Side-chain changes in a nanobody against a Mycobacteriales cupin

The target was the (S)-ureidoglycine aminohydrolase cupin domain-containing protein from Mycobacteriales: MTHIPAPAEMEPTPIVGATILSGEPKAAGSILYSTPDGRGTVGLFSCTPGKFRFTLEAEEFTHLLAGHIVIETDAGETIDATAGDTYILPAGQSMLIDIRETITDVYLSWSDA

The starting nanobody, numbered sequentially along its chain: QVQLVESGGGLVQAGDSLRLSCAASGRTVNHYRMGWFRQAPGKERERVASISGSGDSTDYADSVKGRFTISRDNAKRTLYLQMNTLKPEDTAVYYCAAIPARFLYYWGQGTQVTVSS

Computed backbone of the complex, before any changes:
């Protein structure tokens, strides 16, 4: 059994590999747990308002704790989410990320290996 | 902790090919997503290509599709970038990355690629 207390701070995290379209989004994150084999990672994340295009590197389960985010995939699917919503984000697909109110989320990502 | 060391950069002419290698340390690194990024003077670091832990899923920036191929050899813990038909606009410092979590990166020190016209 593992208890993961809420972190006091998240570390600022540059948005690398993204194309900023508007605003000045500022991201921060913390790794809460990694499986012993490294195949799964649970993280905490926040990001201030802005719009950017980004390709997610791993498939993720995401639960939104706060804020408002709209996500559009290249396949034409759209998510419009606020606190309490849960969604699965695909790997390897470019997405348009529109953070309308500062978000905080918890996510689980996993390796295909 | 993960350490990454790039090699294979250099000065080449337009139309040439070049292969970059990245030696990775750590037993868990084979599970991490990995990628190549590049940064030209005065520009932001941009994603060039990425590959899943298994190697089965790859993605490329539009500017390099059809010319660059990313691959990995998990037995050797090595990431590769085959760069064909190089252009002057490919000139940059190329960075190997291991990506354990969203927007969290282990970076190598980079290797310079210069493509003259």
């Amino acid at each position: 059994m593992t208890h993961i207390p809420a972190p006091a701070e998240m570390e600022p995290t540059p948005i690398v590999g993204a194309t900023i379209l508007s605003g000045e989004p500022k991201a921060a994150g913390s790794i809460l747990y990694s499986t012993p084999d490294g195949r799964g990672t649970v993280g905490l994340f926040s990001c201030t308002p802005g719009k950017f295009r980004f390709t997610l590197e791993a498939e993720e389960f995401t639960h939104l704790l706060a804020g408002h985010i709209v996500i559009e995939t290249d396949a034409g699917e759209t998510i419009d989410a606020t606190a309490g919503d849960t969604y699965i984000l695909p790997a390897g697909q470019s997405m348009l990320i529109d953070i309308r109110e500062t978000i905080t989320d918890v996510y689980l990502s996993w390796s295909d290996a | 902790q993960v350490q990454l060391v790039e090699s294979g950069g250099g000065l080449v002419q337009a139309g040439d090919s070049l292969r970059l290698s990245c030696a990775a340390s750590g037993r868990t690194v084979n599970h991490y997503r990995m990628g190549w990024f590049r940064q030209a003077p005065g520009k932001e670091r941009e994603r060039v290509a990425s590959i899943s832990g298994s190697g089965d899923s790859t993605d490329y920036a539009d500017s390099v599709k059809g010319r660059f191929t990313i691959s990995r050899d998990n037995a050797k813990r090595t990431l590769y970038l085959q760069m064909n038909t190089l252009k002057p606009e490919d000139t940059a410092v190329y960075y190997c990355a291991a990506i354990p979590a969203r927007f969290l990166y282990y970076w190598g020190q980079g290797t310079q690629v210069t493509v003259s016209s």

However plausible they look, all structures and binding effects here were computed, not measured.

Step 1. Under G53->S + P100->D + Y105->F, the predicted interface became weaker. Binder G53 in CDR2 and P100 in CDR3 had used their backbones to hydrogen-bond to target D112 and T41, while Y105 in CDR3 lay against target V16 and bonded to its backbone. The variant could not be placed reliably, so the cause stayed unclear.

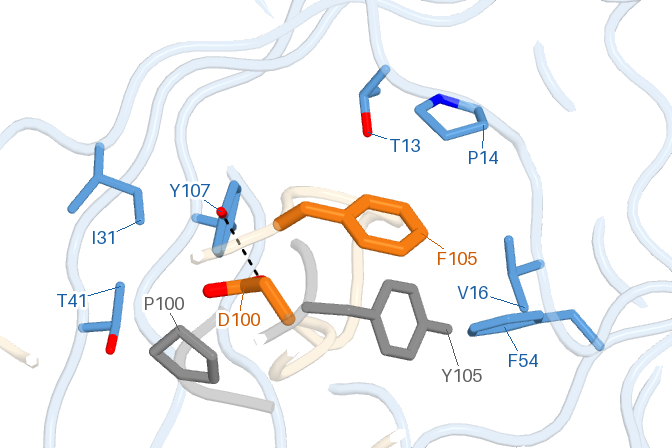
Y105->F and P100->D near target V16 and T41, with old side chains gray, new ones orange and target residues blue. Dashes in these pictures mark polar contacts in a single prediction; the discussion ignores those that don't recur across predictions.

Step 2. The computed effect of H31->N + D59->R on binding was about neutral. In CDR1, H31 had hydrogen-bonded to the backbone of target D37 and A113, but in a shifted pose the asparagine only grazed the target's T35 to G38 stretch. In CDR2, R59 reached target A91 and the backbone of E57, where the aspartate had done little. Gains and losses may have cancelled.

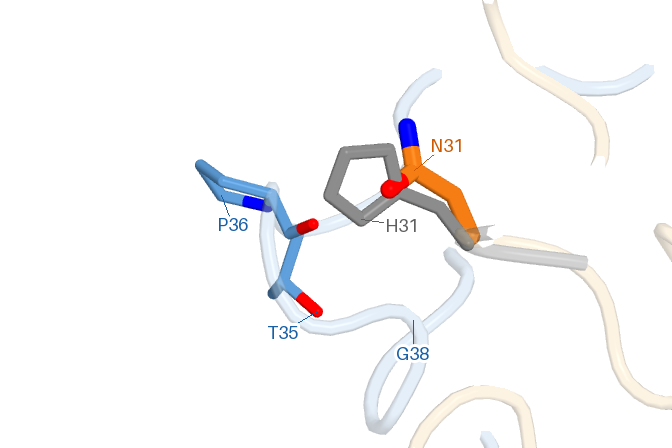
H31->N beside target T35, P36 and G38, with the old binder overlaid on the new pose.

Step 3. With D56->G + L104->A, the binder was predicted to hold the target less tightly. D56 in CDR2 had only brushed target D112, whereas L104 in CDR3 had rested on target I31. Neither smaller residue kept a steady contact. Lost hydrophobic packing was a plausible cause, though several backbone hydrogen bonds to target S111 and D112 also disappeared.

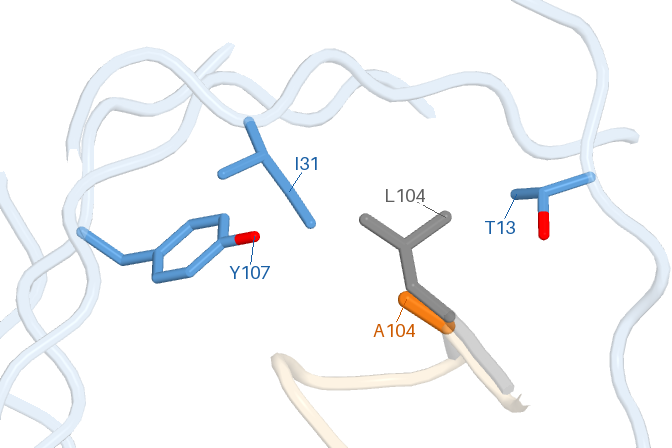
L104->A near target T13, I31 and Y107.

Step 4. For T28->N + P100->I + L104->Y, the prediction was a gain of affinity. N28 in CDR1 kept the threonine's packing on target D37 and G38 and added a hydrogen bond to the backbone of P36, a natural job for an amide. I100 preserved the backbone bond to target T41, and Y104 still covered target I31. No replacement could be credited alone, and the trio became the working design.

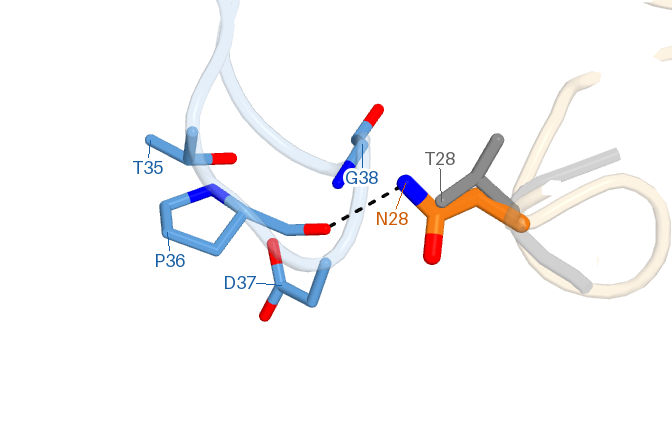
T28->N beside target T35, P36, D37 and G38.

Step 5. Modelling A101->M + F103->E suggested that it greatly impaired binding, and gave no dependable pose. In CDR3, A101 had sat against target T41 and Y107, and F103 against the hydrophobic I15, F45 and F54. A charge in that greasy patch was probably costly, and methionine may have crowded the alanine's site.

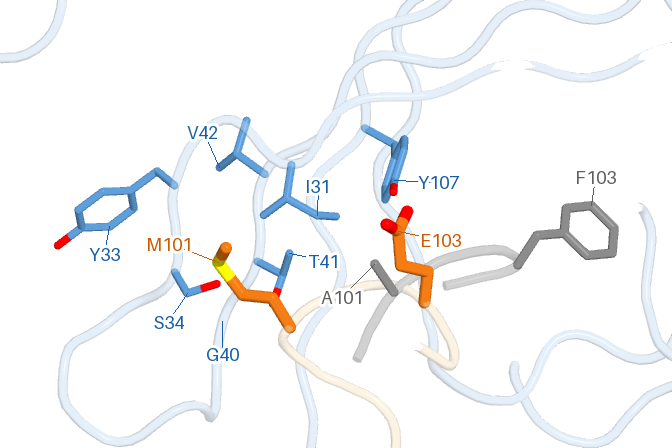
F103->E and A101->M near target I31, T41 and Y107, with the variant overlaid on the earlier pose.

Step 6. Under H31->N alone, the modelled interface grew stronger. Like the histidine, the asparagine bonded to the backbone of target D37 and packed on R39, but it also hydrogen-bonded to R39, which likely helped. In step 2 it had come with a different background, a second replacement and a shifted pose, so its benefit seemed to depend on context. N31 joined the working design.

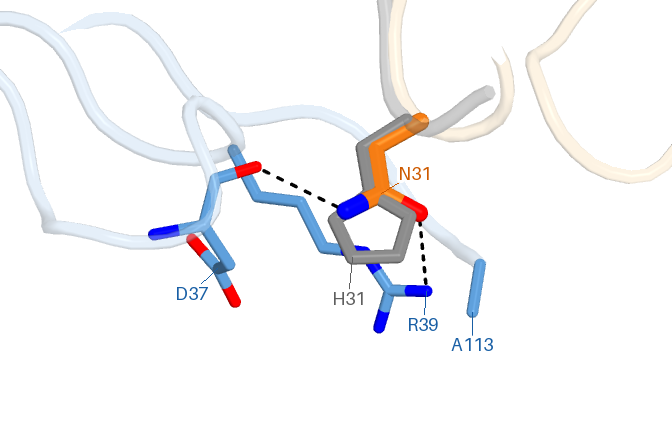
H31->N with target D37, R39 and A113.

Step 7. The predicted effect of F103->M was essentially neutral. Methionine covered the same target residues, I15, F45 and F54, and also reached F52. A flexible hydrophobic chain could apparently stand in for the ring, but the working design kept phenylalanine.

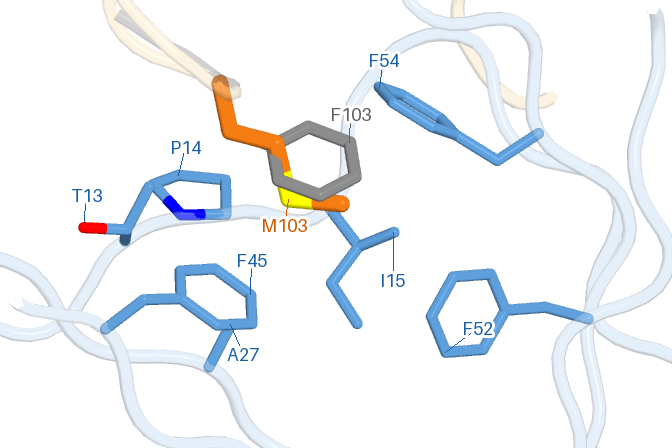
F103->M among target I15, F45, F52 and F54.

Step 8. With N28->K + N31->K, the binder appeared in the model to bind far less tightly. K28 lost the asparagine's hold on target P36 to G38. K31 found the backbone of target P36 but gave up the bonds to D37 and R39. Short amides seemed to fit this loop better than long cations, which target R39 might also repel.

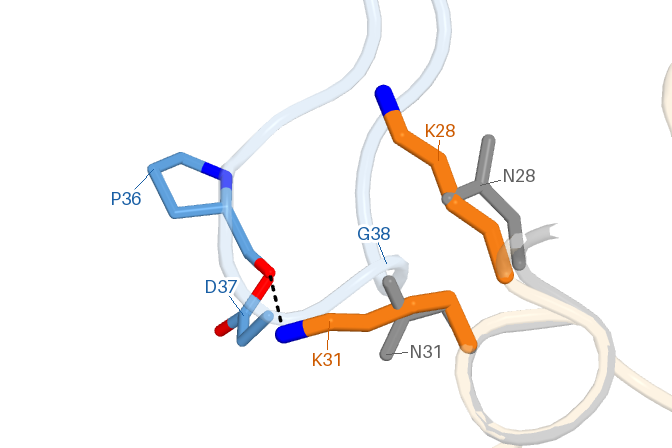
N28->K and N31->K beside target P36, D37 and G38, with the old binder overlaid on the new pose.

Step 9. For I99->R + R102->K + F103->M, the predicted outcome was a large loss of affinity, without a trustworthy pose. In CDR3, I99 had leaned on target E57. R102 had formed salt bridges with target E60 and D105, hydrogen-bonded to T62 and packed on F45 and Y107, a network that lysine's single amino group could hardly reproduce. Since M103 had been tolerated alone, suspicion fell on the other two replacements.

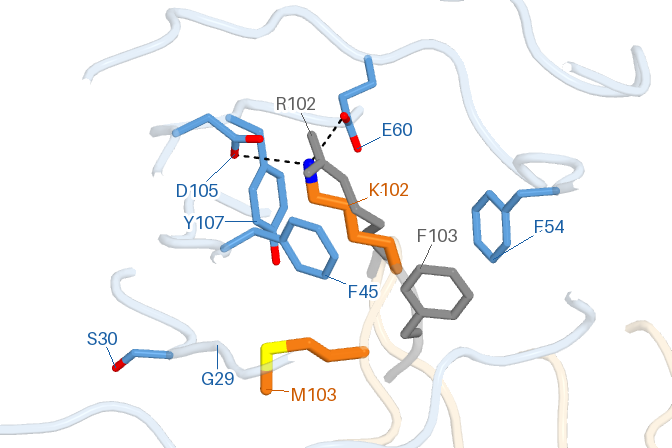
R102->K and F103->M near target F45, F54, E60, D105 and Y107.

Step 10. In the model, S54->G + D59->W left binding roughly unaffected. Glycine gave up the CDR2 serine's hydrogen bond to the backbone of target A113, and the tryptophan, like the aspartate before it, merely skimmed target T55. Bulk alone seemed to achieve little at binder position 59.

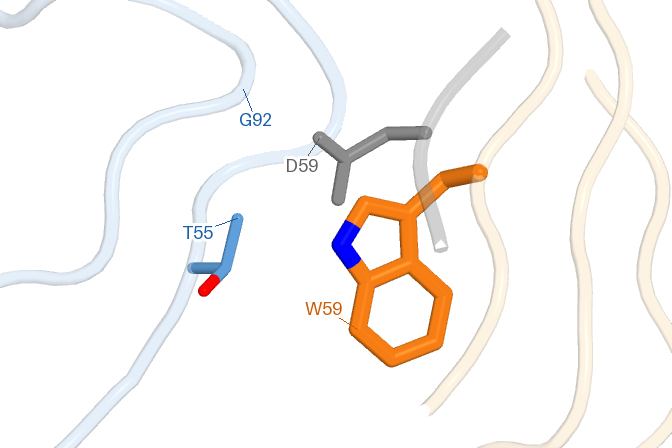
D59->W near target T55 and G92.

Step 11. Under R27->N + A101->E, the predicted interface became much weaker. R27 in CDR1 had scarcely met target P36, and asparagine made no lasting contact. E101 kept the alanine's packing partners, added target I31 and hydrogen-bonded to Y107, but binder I100 lost its backbone bond to target T41. Burying a larger, charged side chain may have cost more than the new contacts repaid.

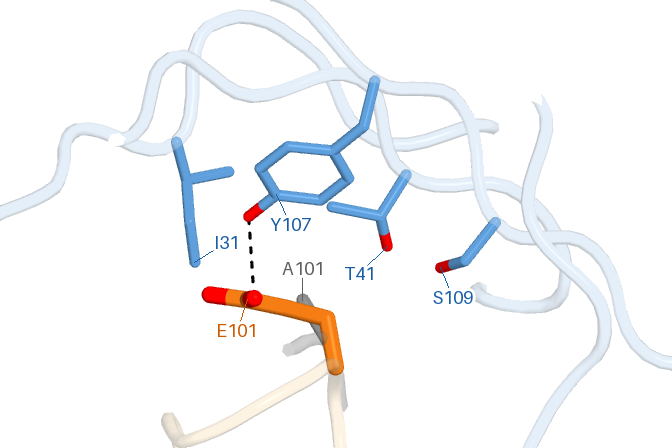
A101->E with target I31, T41, Y107 and S109.

Step 12. The computed effect of N31->D + R102->M was strongly negative, and no convincing pose emerged. Methionine could not supply the arginine's salt bridges to target E60 and D105, while aspartate put a negative charge where N31 had donated a hydrogen bond to the backbone of target D37. Either could have been responsible.

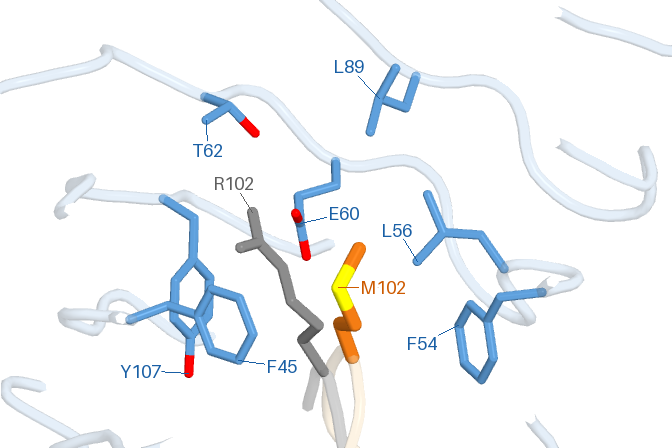
R102->M near target F45, E60, T62 and Y107.

Step 13. With Y105->W, the binder was predicted to bind much less tightly. The tyrosine by now only brushed target V16 and F54, and tryptophan packed on both, while binder framework residue F37 lost contact with V16. The larger ring may have disturbed the fit, but the contacts did not explain so large a drop.

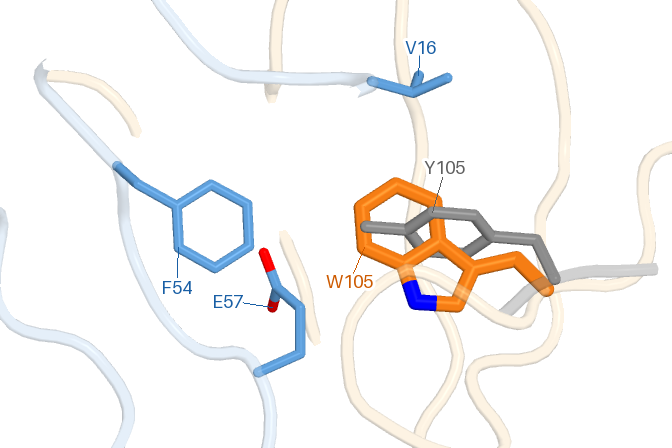
Y105->W with target V16, F54 and E57.

Step 14. For R33->Y + F103->Y, the prediction was a loss of affinity. In CDR1, Y33 kept the arginine's contacts with target E57 and added A58 and S111, but removed a positive charge from an acidic neighbourhood. Y103 reached target T13 while bringing a hydroxyl to the hydrophobic patch. Either change could have hurt, and binder N31 also lost its hydrogen bond to target R39.

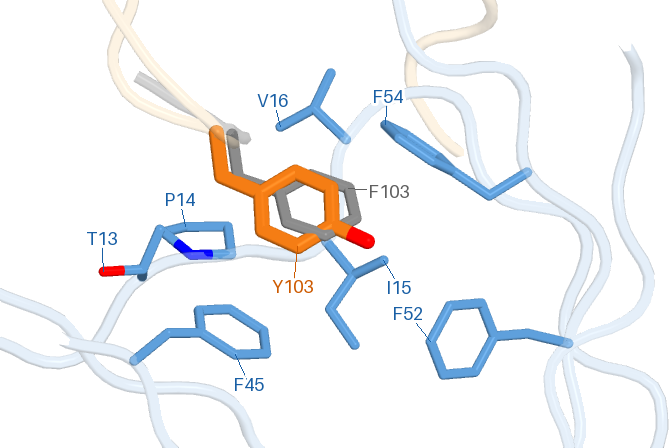
F103->Y among target T13, I15, F45 and F54.

Step 15. Modelling G53->Y + D59->R indicated that it enhanced binding. G53 no longer had a steady contact, whereas tyrosine packed on target R39 and S111 to A113, hydrogen-bonded to R39 and paired backbones with D112. R59 turned a marginal position into a salt bridge with target E57 and packed on A91 and G92. Binder R33 also gained a salt bridge to target D112. The replacements' shares could not be separated, and both entered the working design.

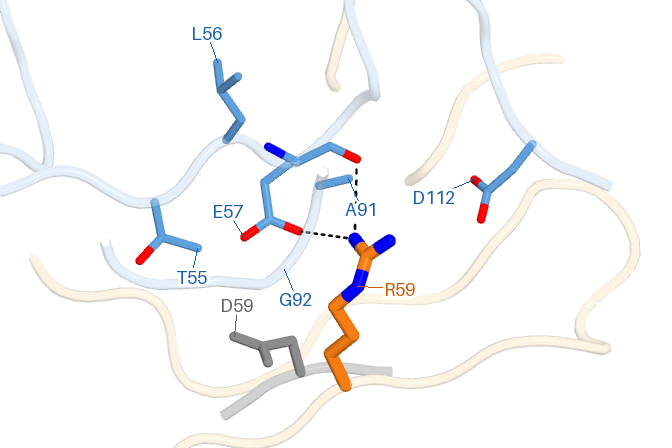
D59->R with target T55, E57, A91 and G92.

Step 16. Under D56->N + A101->F, the modelled interface weakened sharply. Binder position 56 hardly met target A113 before or after. F101 added target I31 to the alanine's partners, T41 and Y107. Methionine, glutamate and phenylalanine here had each accompanied a large predicted loss, suggesting limited room, although none was tried alone.

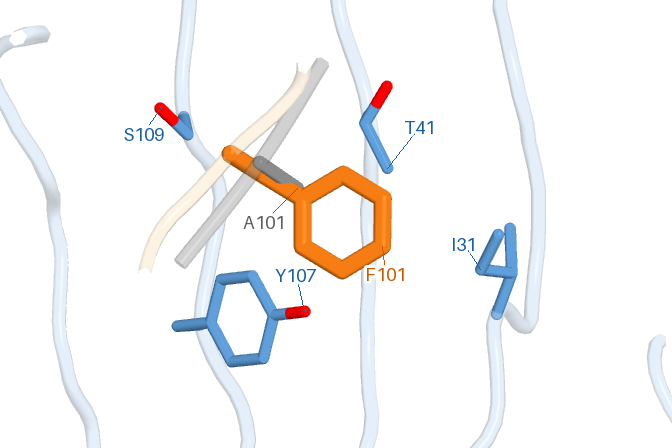
A101->F with target I31, T41, Y107 and S109.

Step 17. The predicted effect of Y32->N + Y104->D was strongly negative. In CDR1, N32 traded packing on target G38 for a hydrogen bond to its backbone. Y104 had spread over target T13, G29 and I31 and bonded to the backbone of G29 and S30, but aspartate retained only I31. As in step 3, shrinking this side chain probably contributed.

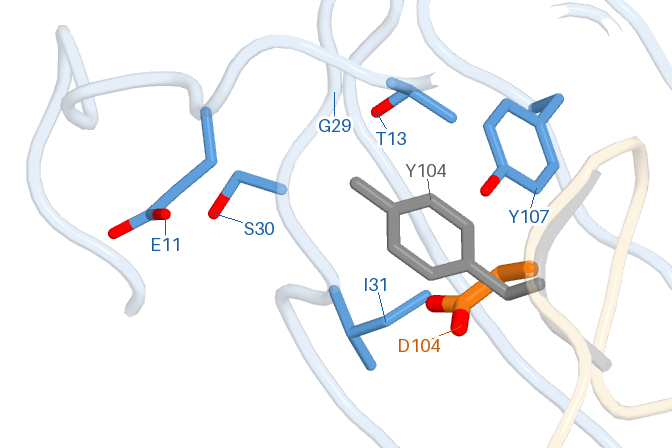
Y104->D near target T13, G29, S30 and I31.

The best design overall came from step 15 and carried T28->N + H31->N + G53->Y + D59->R + P100->I + Y104 in place of the original leucine. It had a confidently modelled interface and was predicted to bind far better than the start: QVQLVESGGGLVQAGDSLRLSCAASGRNVNNYRMGWFRQAPGKERERVASISYSGDSTRYADSVKGRFTISRDNAKRTLYLQMNTLKPEDTAVYYCAAIIARFYYYWGQGTQVTVSS

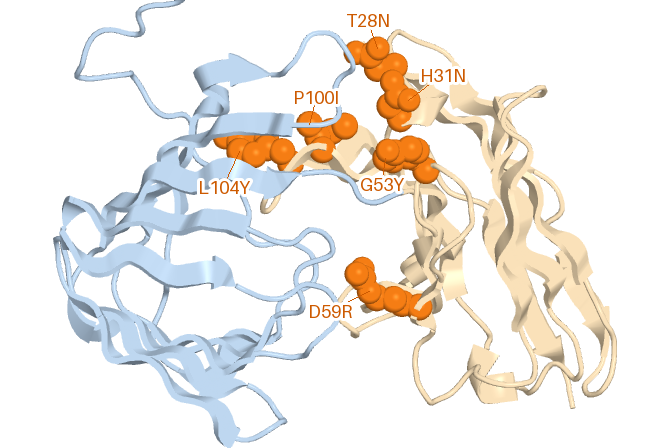
The final complex, with the target pale blue, the binder pale orange and side chains that differ from the start as orange spheres.

For this target, the predictions favored a CDR3 with arginine at 102 to meet target E60, D105 and T62, and phenylalanine or methionine at 103 for the patch formed by target I15, F45 and F54. On either side, they favored a small alanine at 101 and a large side chain at 104, where tyrosine covered target I31 and reached the nearby backbone.

Around that core, the favored binder had asparagines at 28 and 31 for the target's P36 to R39 loop, tyrosine at 53 against the target's C-terminal residues, and arginines at 33, 47 and 59 around target E57. Several of these preferences rested on combined replacements.

The models argued against tryptophan at binder position 105 and, less directly, against enlarging 101, replacing R102, putting acids at 103 or 104, or putting lysines at 28 and 31. Extra contacts often came with worse predicted binding, so matching the size and charge of each site appeared to matter more than touching more of the target.